Interviewer: This site on an archaeal ABC transporter domain-containing protein mixes oily leucines with charged side chains. How does a nanobody cover the first while satisfying the second?

The target is MPRNSSEEMTTFRRENIGYVFQFFNLLQDLTVLENILLIQELAGGRDEKRARELLALVGLEDEVDRFPTEISGGQQQRVAIARSLAKRPKLLLGDELTGNLDTKTSSMVMEVLVKACEAENITTVFVTHDESLTRYATRIIRLDSGVIISDEIV

The starting nanobody is QVQLQESGGGLVQPGGSLRLSCAASGDFSSFNLVGWYRQAPGHQRELVAVKDSNDLAAYTESVKGRFTISRDNARKMVYLQMNSLKPEDTAVYYCNARNGRSSNFGDEEYAYWGQGTQVTVSS

Predicted structure:
Amino acid sequence: MPRNSSEEMTTFRRENIGYVFQFFNLLQDLTVLENILLIQELAGGRDEKRARELLALVGLEDEVDRFPTEISGGQQQRVAIARSLAKRPKLLLGDELTGNLDTKTSSMVMEVLVKACEAENITTVFVTHDESLTRYATRIIRLDSGVIISDEIV
Amino acid sequence: QVQLQESGGGLVQPGGSLRLSCAASGDFSSFNLVGWYRQAPGHQRELVAVKDSNDLAAYTESVKGRFTISRDNARKMVYLQMNSLKPEDTAVYYCNARNGRSSNFGDEEYAYWGQGTQVTVSS
């Protein structure tokens, strides 16, 4: 990331970086589709065709009119992935993005994430305590007490 | 019927703060989604902040960390606390509220709007 003034750093993050967190933070009074449209509108304008394409990319084209309480946690995380892509980031950051999910659901969400980021040509970095997730990475950096102890290309 | 009335706008220096208020008349308890939009001269109206009935909020990136939307159902009020104001925040601010769950966010047919309040941040 560039080492610029606070304002320039904020602009860079706004335009280039998407975030996915273990907590979905979907607005409960909006449908699946509307949660994507909201992020687009907050970023400058709605694009319903794009929103539907993103939901199809994460396997949720048939769920667009459902509310978050009507879908599973794994489905909610896939909505959050689609939401993070809505502003067309160049870099996606994930912080324990499957931490609230069981192992099987975590694997499905990770497979969706990898496929979606490849399709959108987006670099993805995720932080996890789950060693099984390293099978999705092309580069693994291990930390111990804030110090890099290995850096492995797979 | 529901009517919304904004207040609290004005002229402020960069770095200053304002708190916008939006008073609702009528059946406010049915509002599931409340929000603030703004419109600068020569620009389209843009969504600034939204808050659902479960206390979750979302903000446009340019105001994150500086603006806070809140609501007080007992007093039938919606607020926008605006801190660290910048000249780019100059606009007419509109309060927005929606009854019931909606299948089409931003559809004006299902939304109630205020008349707007001017915020001017001098350069």

Designer: Every structure and binding effect here is a computed prediction, not a measurement. Numbering runs sequentially along each chain rather than following an antibody scheme. Substitutions are always in the binder, and the residues they touch are the target's.

Interviewer: In CDR3, R101 hydrogen-bonds to Q28's backbone and rests against F67, while S103's backbone bonds to E34. Would R101Q with S103A tighten or loosen the grip?

Designer: Loosen it greatly, by prediction. No reliable pose emerges, perhaps because arginine's contacts go unreplaced.

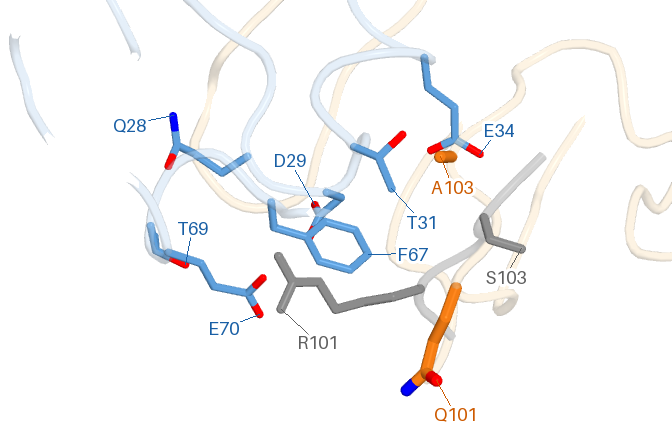
R101Q and S103A on the earlier pose near target Q28, E34 and F67, with old side chains gray, new ones orange and target residues blue. Only one of the repeated predictions is pictured each time, with dashes for its possible hydrogen bonds; the discussion ignores those that don't recur across predictions.

Interviewer: F105 lies against L30, E34 and L38, with backbone bonds to E34 and R46. Rank R101Y with F105D against the start.

Designer: The start is predicted to bind far more strongly. The variant cannot be placed confidently; aspartate may be costly to bury among leucines beside an acid.

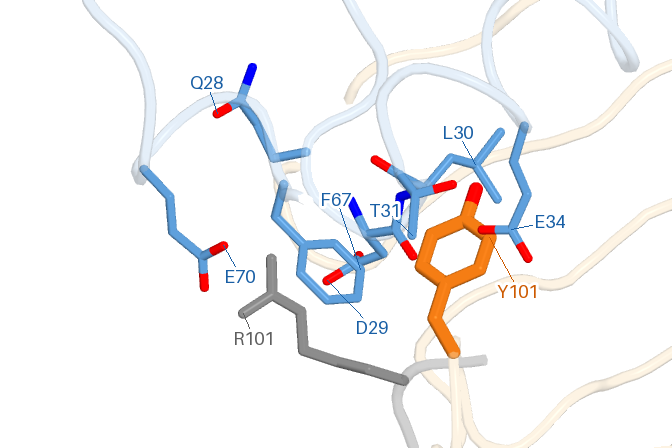
R101Y on the earlier pose near target Q28, D29 and F67.

Interviewer: In CDR2, V50 touches L38, while D52 touches L27 and the like-charged D29 and bonds to Q28's backbone. Could V50A with D52G weaken the interaction?

Designer: Unlikely; predicted binding stays similar, so the start remains the working design. A50 still reaches L38, but G52 only grazes its neighbors. Binder R101 and N104 each lose a hydrogen bond, while binder Y37 gains one to E41, possibly compensating.

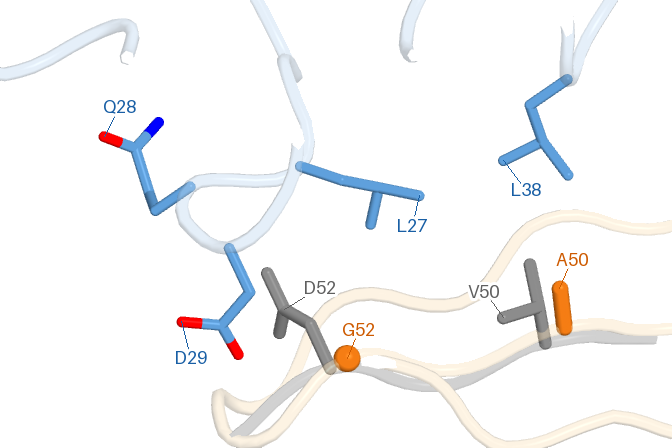
V50A and D52G near target L27, Q28, D29 and L38.

Interviewer: L56 touches L27, and N104 bonds to E34 and R46. Does L56I with N104R undermine what already works?

Designer: No, it builds on it, improving predicted binding, and both enter the working design. I56 reaches N25 as well as L27, while R104 merely brushes E34. Isoleucine's branching may fit this loop better, but the step cannot separate the two.

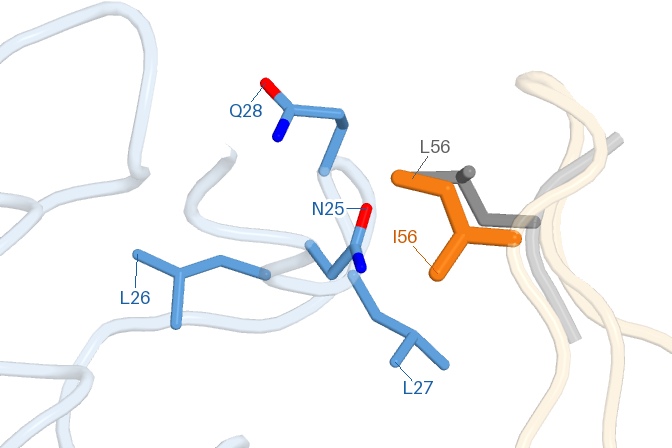
L56I beside target N25, L26 and L27.

Interviewer: F105 now also touches L37 and E41; E108 has no lasting contact. Would F105S with E108D tighten or loosen the grip?

Designer: Neither, the prediction suggests, and they are not kept. Neither new residue holds the target. The contacts don't explain why losing the ring costs so little.

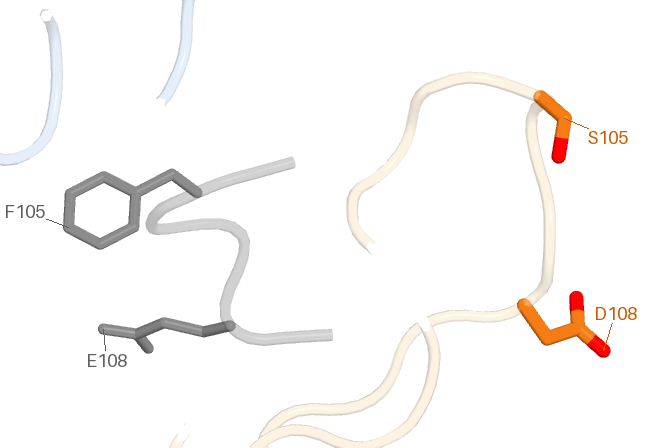
F105S and E108D, with the old binder on the new pose and no target residue close enough to draw.

Interviewer: Binder L33, in CDR1, grazes L27 and L30, and D52 still sits against L27, Q28 and D29. How does L33Y with D52M rank against the working design?

Designer: Far lower in predicted binding. No dependable pose forms, possibly because the larger side chains crowd the target's loop.

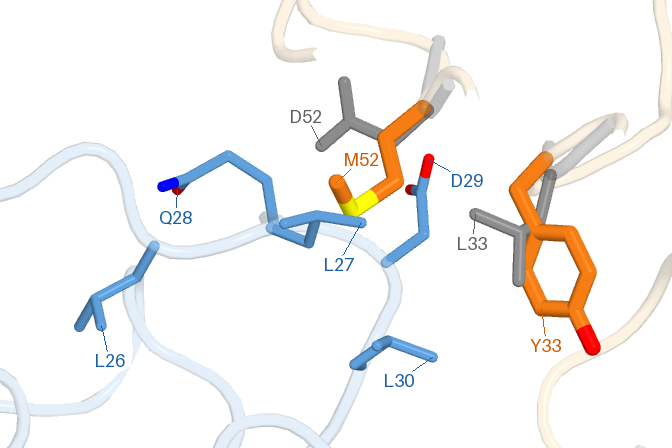
L33Y and D52M on the earlier pose near target L27, D29 and L30.

Interviewer: R101 still holds Q28 and F67, and R104 brushes E34. Could R101G with R104N weaken the interaction?

Designer: Yes, it is expected to weaken it sharply. The pose becomes uncertain. Asparagine served at 104 in the start, so I suspect the uncompensated loss of R101's contacts.

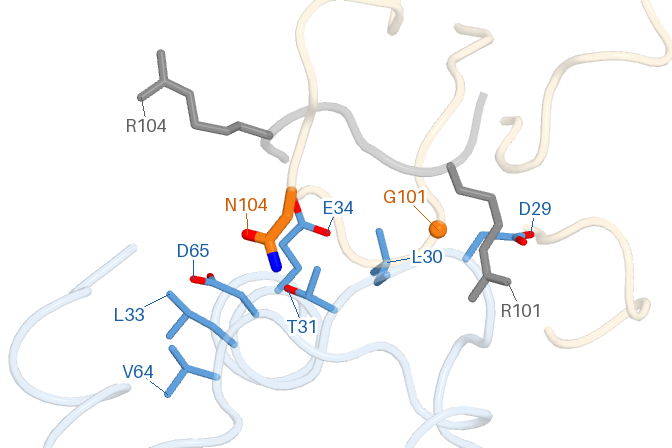
R101G and R104N on the earlier pose near target D29, E34 and D65.

Interviewer: D52 meets that same loop, while S102 has no regular partner. Does D52Y with S102T undermine the working design?

Designer: Yes, severely, in the prediction, leaving no trustworthy pose. Position 52 tolerates glycine, while the methionine and tyrosine variants fare badly. That suggests limited room, though each carries a second substitution.

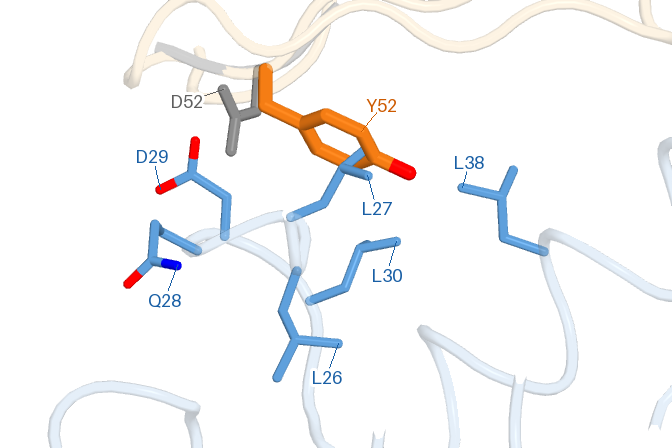
D52Y on the earlier pose near target L27, Q28 and D29.

Interviewer: S103 only skims E34, and R101 retains Q28 and F67. Would R101G with S103Y tighten or loosen the grip?

Designer: Tighten it, as modelled, and both are kept. Y103 nestles against L30, E34, L37, L38 and R46 and hydrogen-bonds to E41. The binder backbone from 101 to 103 bonds to E34, F105 gives up E34 and L38, and I56 gains L26. Tyrosine offers a ring for leucines and a hydroxyl for an acid. Glycine may let the loop bend to seat it, which could explain why R101G fares differently here.

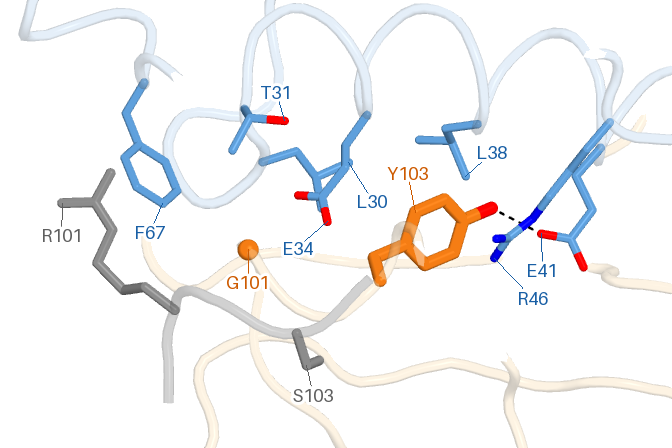
R101G and S103Y near target L30, E34, L38 and E41, with the old binder on the new pose.

Interviewer: N32 leans on D29, and binder L33 now on L30. Rank N32L with L33I against the working design.

Designer: The working design is predicted to bind more strongly. I33 keeps L30, but L32 scarcely reaches D29, and binder G101 and S102 lose their bonds to E34. Leucine is probably a poor neighbor for that carboxylate.

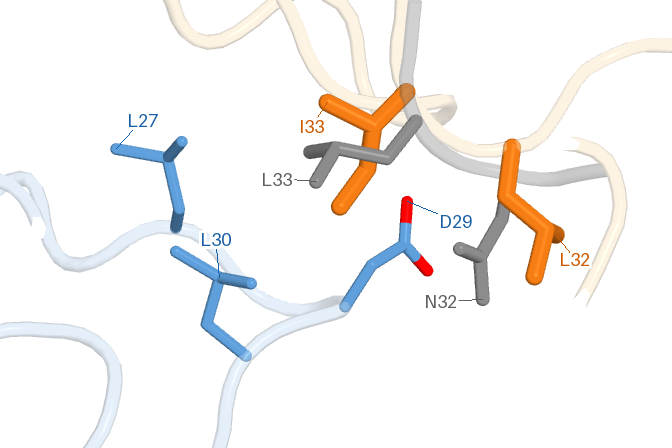
N32L and L33I near target L27, D29 and L30.

Interviewer: With binder L33 on L30 and I56 on L26 and L27, could L33T with I56L weaken the interaction?

Designer: Yes, the computed loss is large. T33 only grazes D29 and L30, L56 loses L26, and backbone bonds from binder G101 and R104 disappear. Snug nonpolar packing here may help hold CDR3 in position.

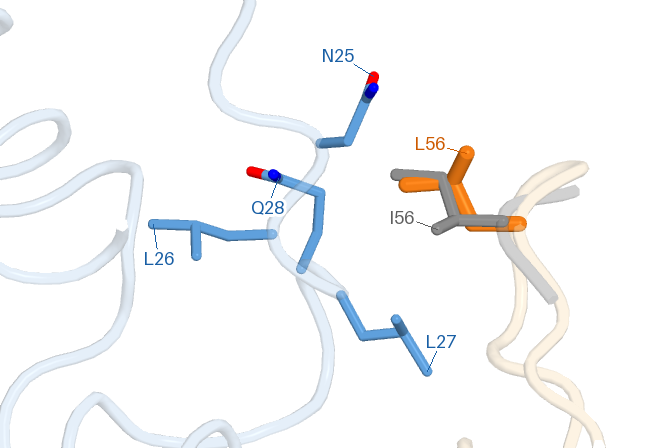
I56L beside target N25, L26 and L27.

Interviewer: N32 touches D29. R104, though near the like-charged R52, now forms salt bridges with E48 and D65 and backbone bonds to E34 and R46. Does N32I with R104A undermine that?

Designer: Yes, predicted binding falls steeply, and no clear pose remains. Alanine cannot form salt bridges, and isoleucine offers D29 nothing polar; either could matter.

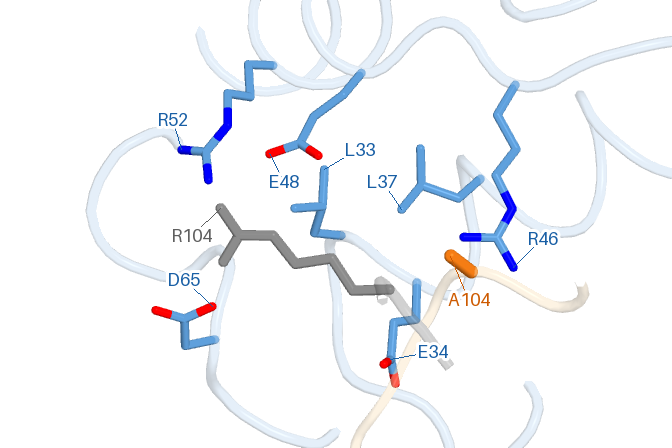
R104A on the earlier pose near target E34, E48, R52 and D65.

Interviewer: S53 bonds to D29 through both backbone and side chain, and I56 covers L26 and L27. Would S53T with I56D tighten or loosen the grip?

Designer: Loosen it greatly, as modelled. The binder shifts: T53 lets go, D56 lands on L42, and binder E61 loses its salt bridge to K87. A charge probably suits the leucine pair poorly.

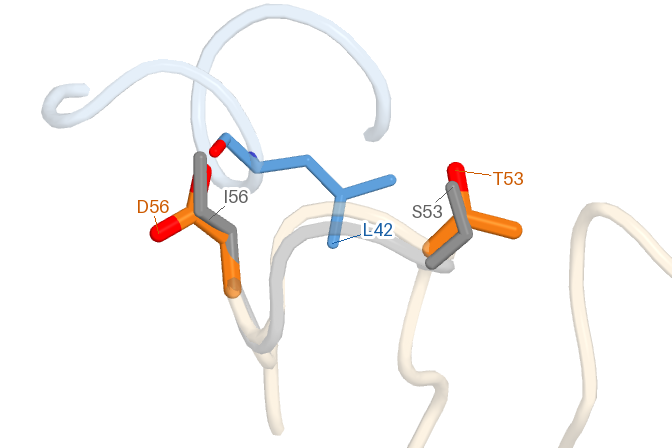
S53T and I56D with target L42, the old binder laid onto the new pose.

Interviewer: V50 sits on L38 and N54 on Q28. Which binds more strongly, V50R with N54D or the working design?

Designer: The working design, by a wide predicted margin. The variant finds no convincing placement. Arginine may be too long and charged for a spot that accepts valine or alanine.

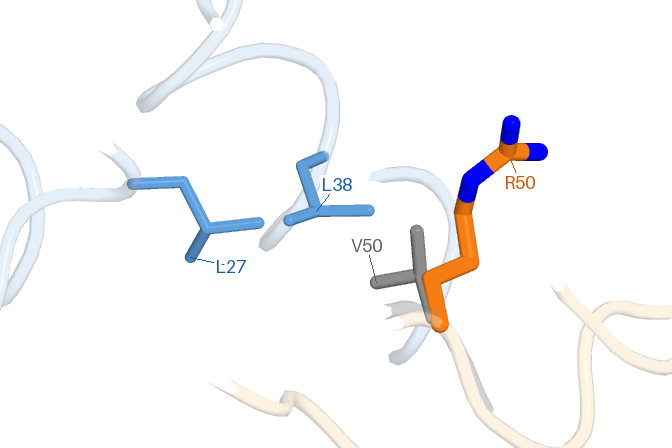
V50R on the earlier pose near target L27 and L38.

Interviewer: D52 holds the loop around Q28, and Y103 spans the leucines and bonds to E41. Could D52E with Y103S weaken the interaction?

Designer: Yes, weaker binding is expected. E52 keeps the old contacts and adds a bond to D29's backbone, but S103 loses touch. Binder F105 returns to L30 and E34, and binder R98 pairs with E41, apparently without making up for the tyrosine.

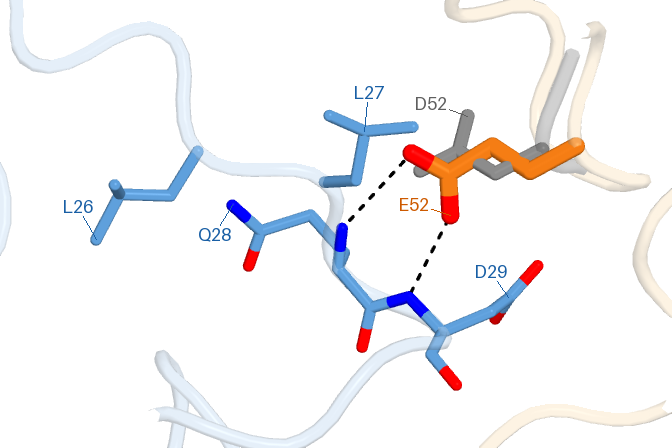
D52E beside target L27, Q28 and D29.

Interviewer: R104 bridges E48 and D65, while F105 just brushes R46. Does R104L with F105S undermine the working design?

Designer: Yes, predicted binding drops. L104 lies against target L33, E34 and L37 and keeps a backbone bond to E34, while S105 makes no lasting contact. The added packing probably cannot replace the salt bridges.

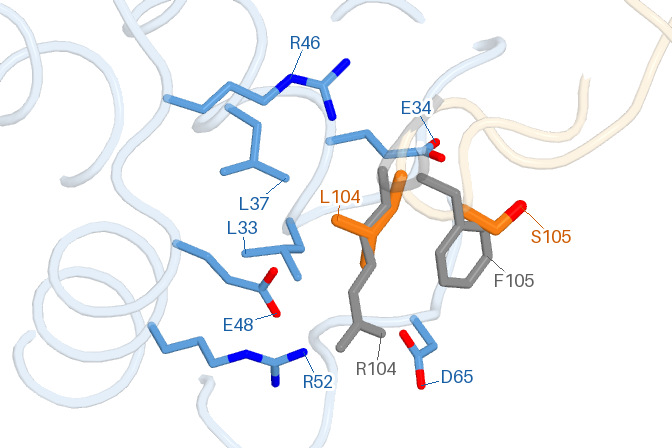
R104L and F105S near target L33, L37, E48 and D65.

Interviewer: Which design comes out best?

Designer: The one carrying L56I, R101G, S103Y and N104R, with a confidently modelled interface and far better predicted binding than the start.

Its sequence is QVQLQESGGGLVQPGGSLRLSCAASGDFSSFNLVGWYRQAPGHQRELVAVKDSNDIAAYTESVKGRFTISRDNARKMVYLQMNSLKPEDTAVYYCNARNGGSYRFGDEEYAYWGQGTQVTVSS

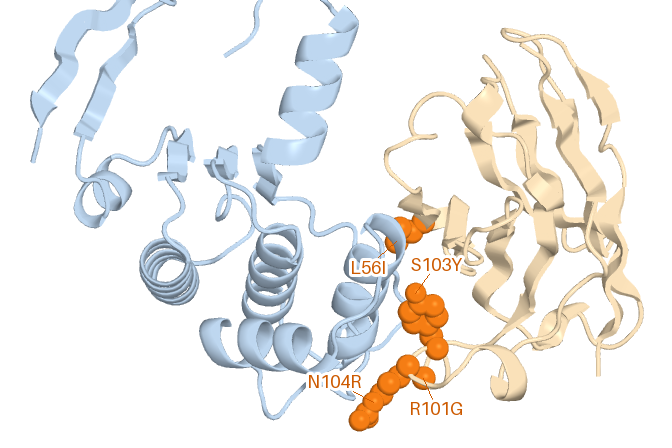
The whole final complex, with the target pale blue, the binder pale orange and side chains that differ from the start as orange spheres.

Interviewer: What does this target want from a binder?

Designer: The predictions favor tyrosine at 103 among the target's leucines, paired with glycine at 101, a CDR3 backbone that bonds to E34, and arginine at 104 reaching E48 and D65. Along the target's loop, they favor isoleucine at 56, leucine at 33, and small polar residues at 32 and 53 beside D29. Binder framework residues L47, T60 and E61 add contacts, though no step tests them.

The predictions discourage bulk at 52, charge at 50 or 56, and removing R101 without supplying new contacts. Because substitutions come in pairs, each single-position preference remains an inference.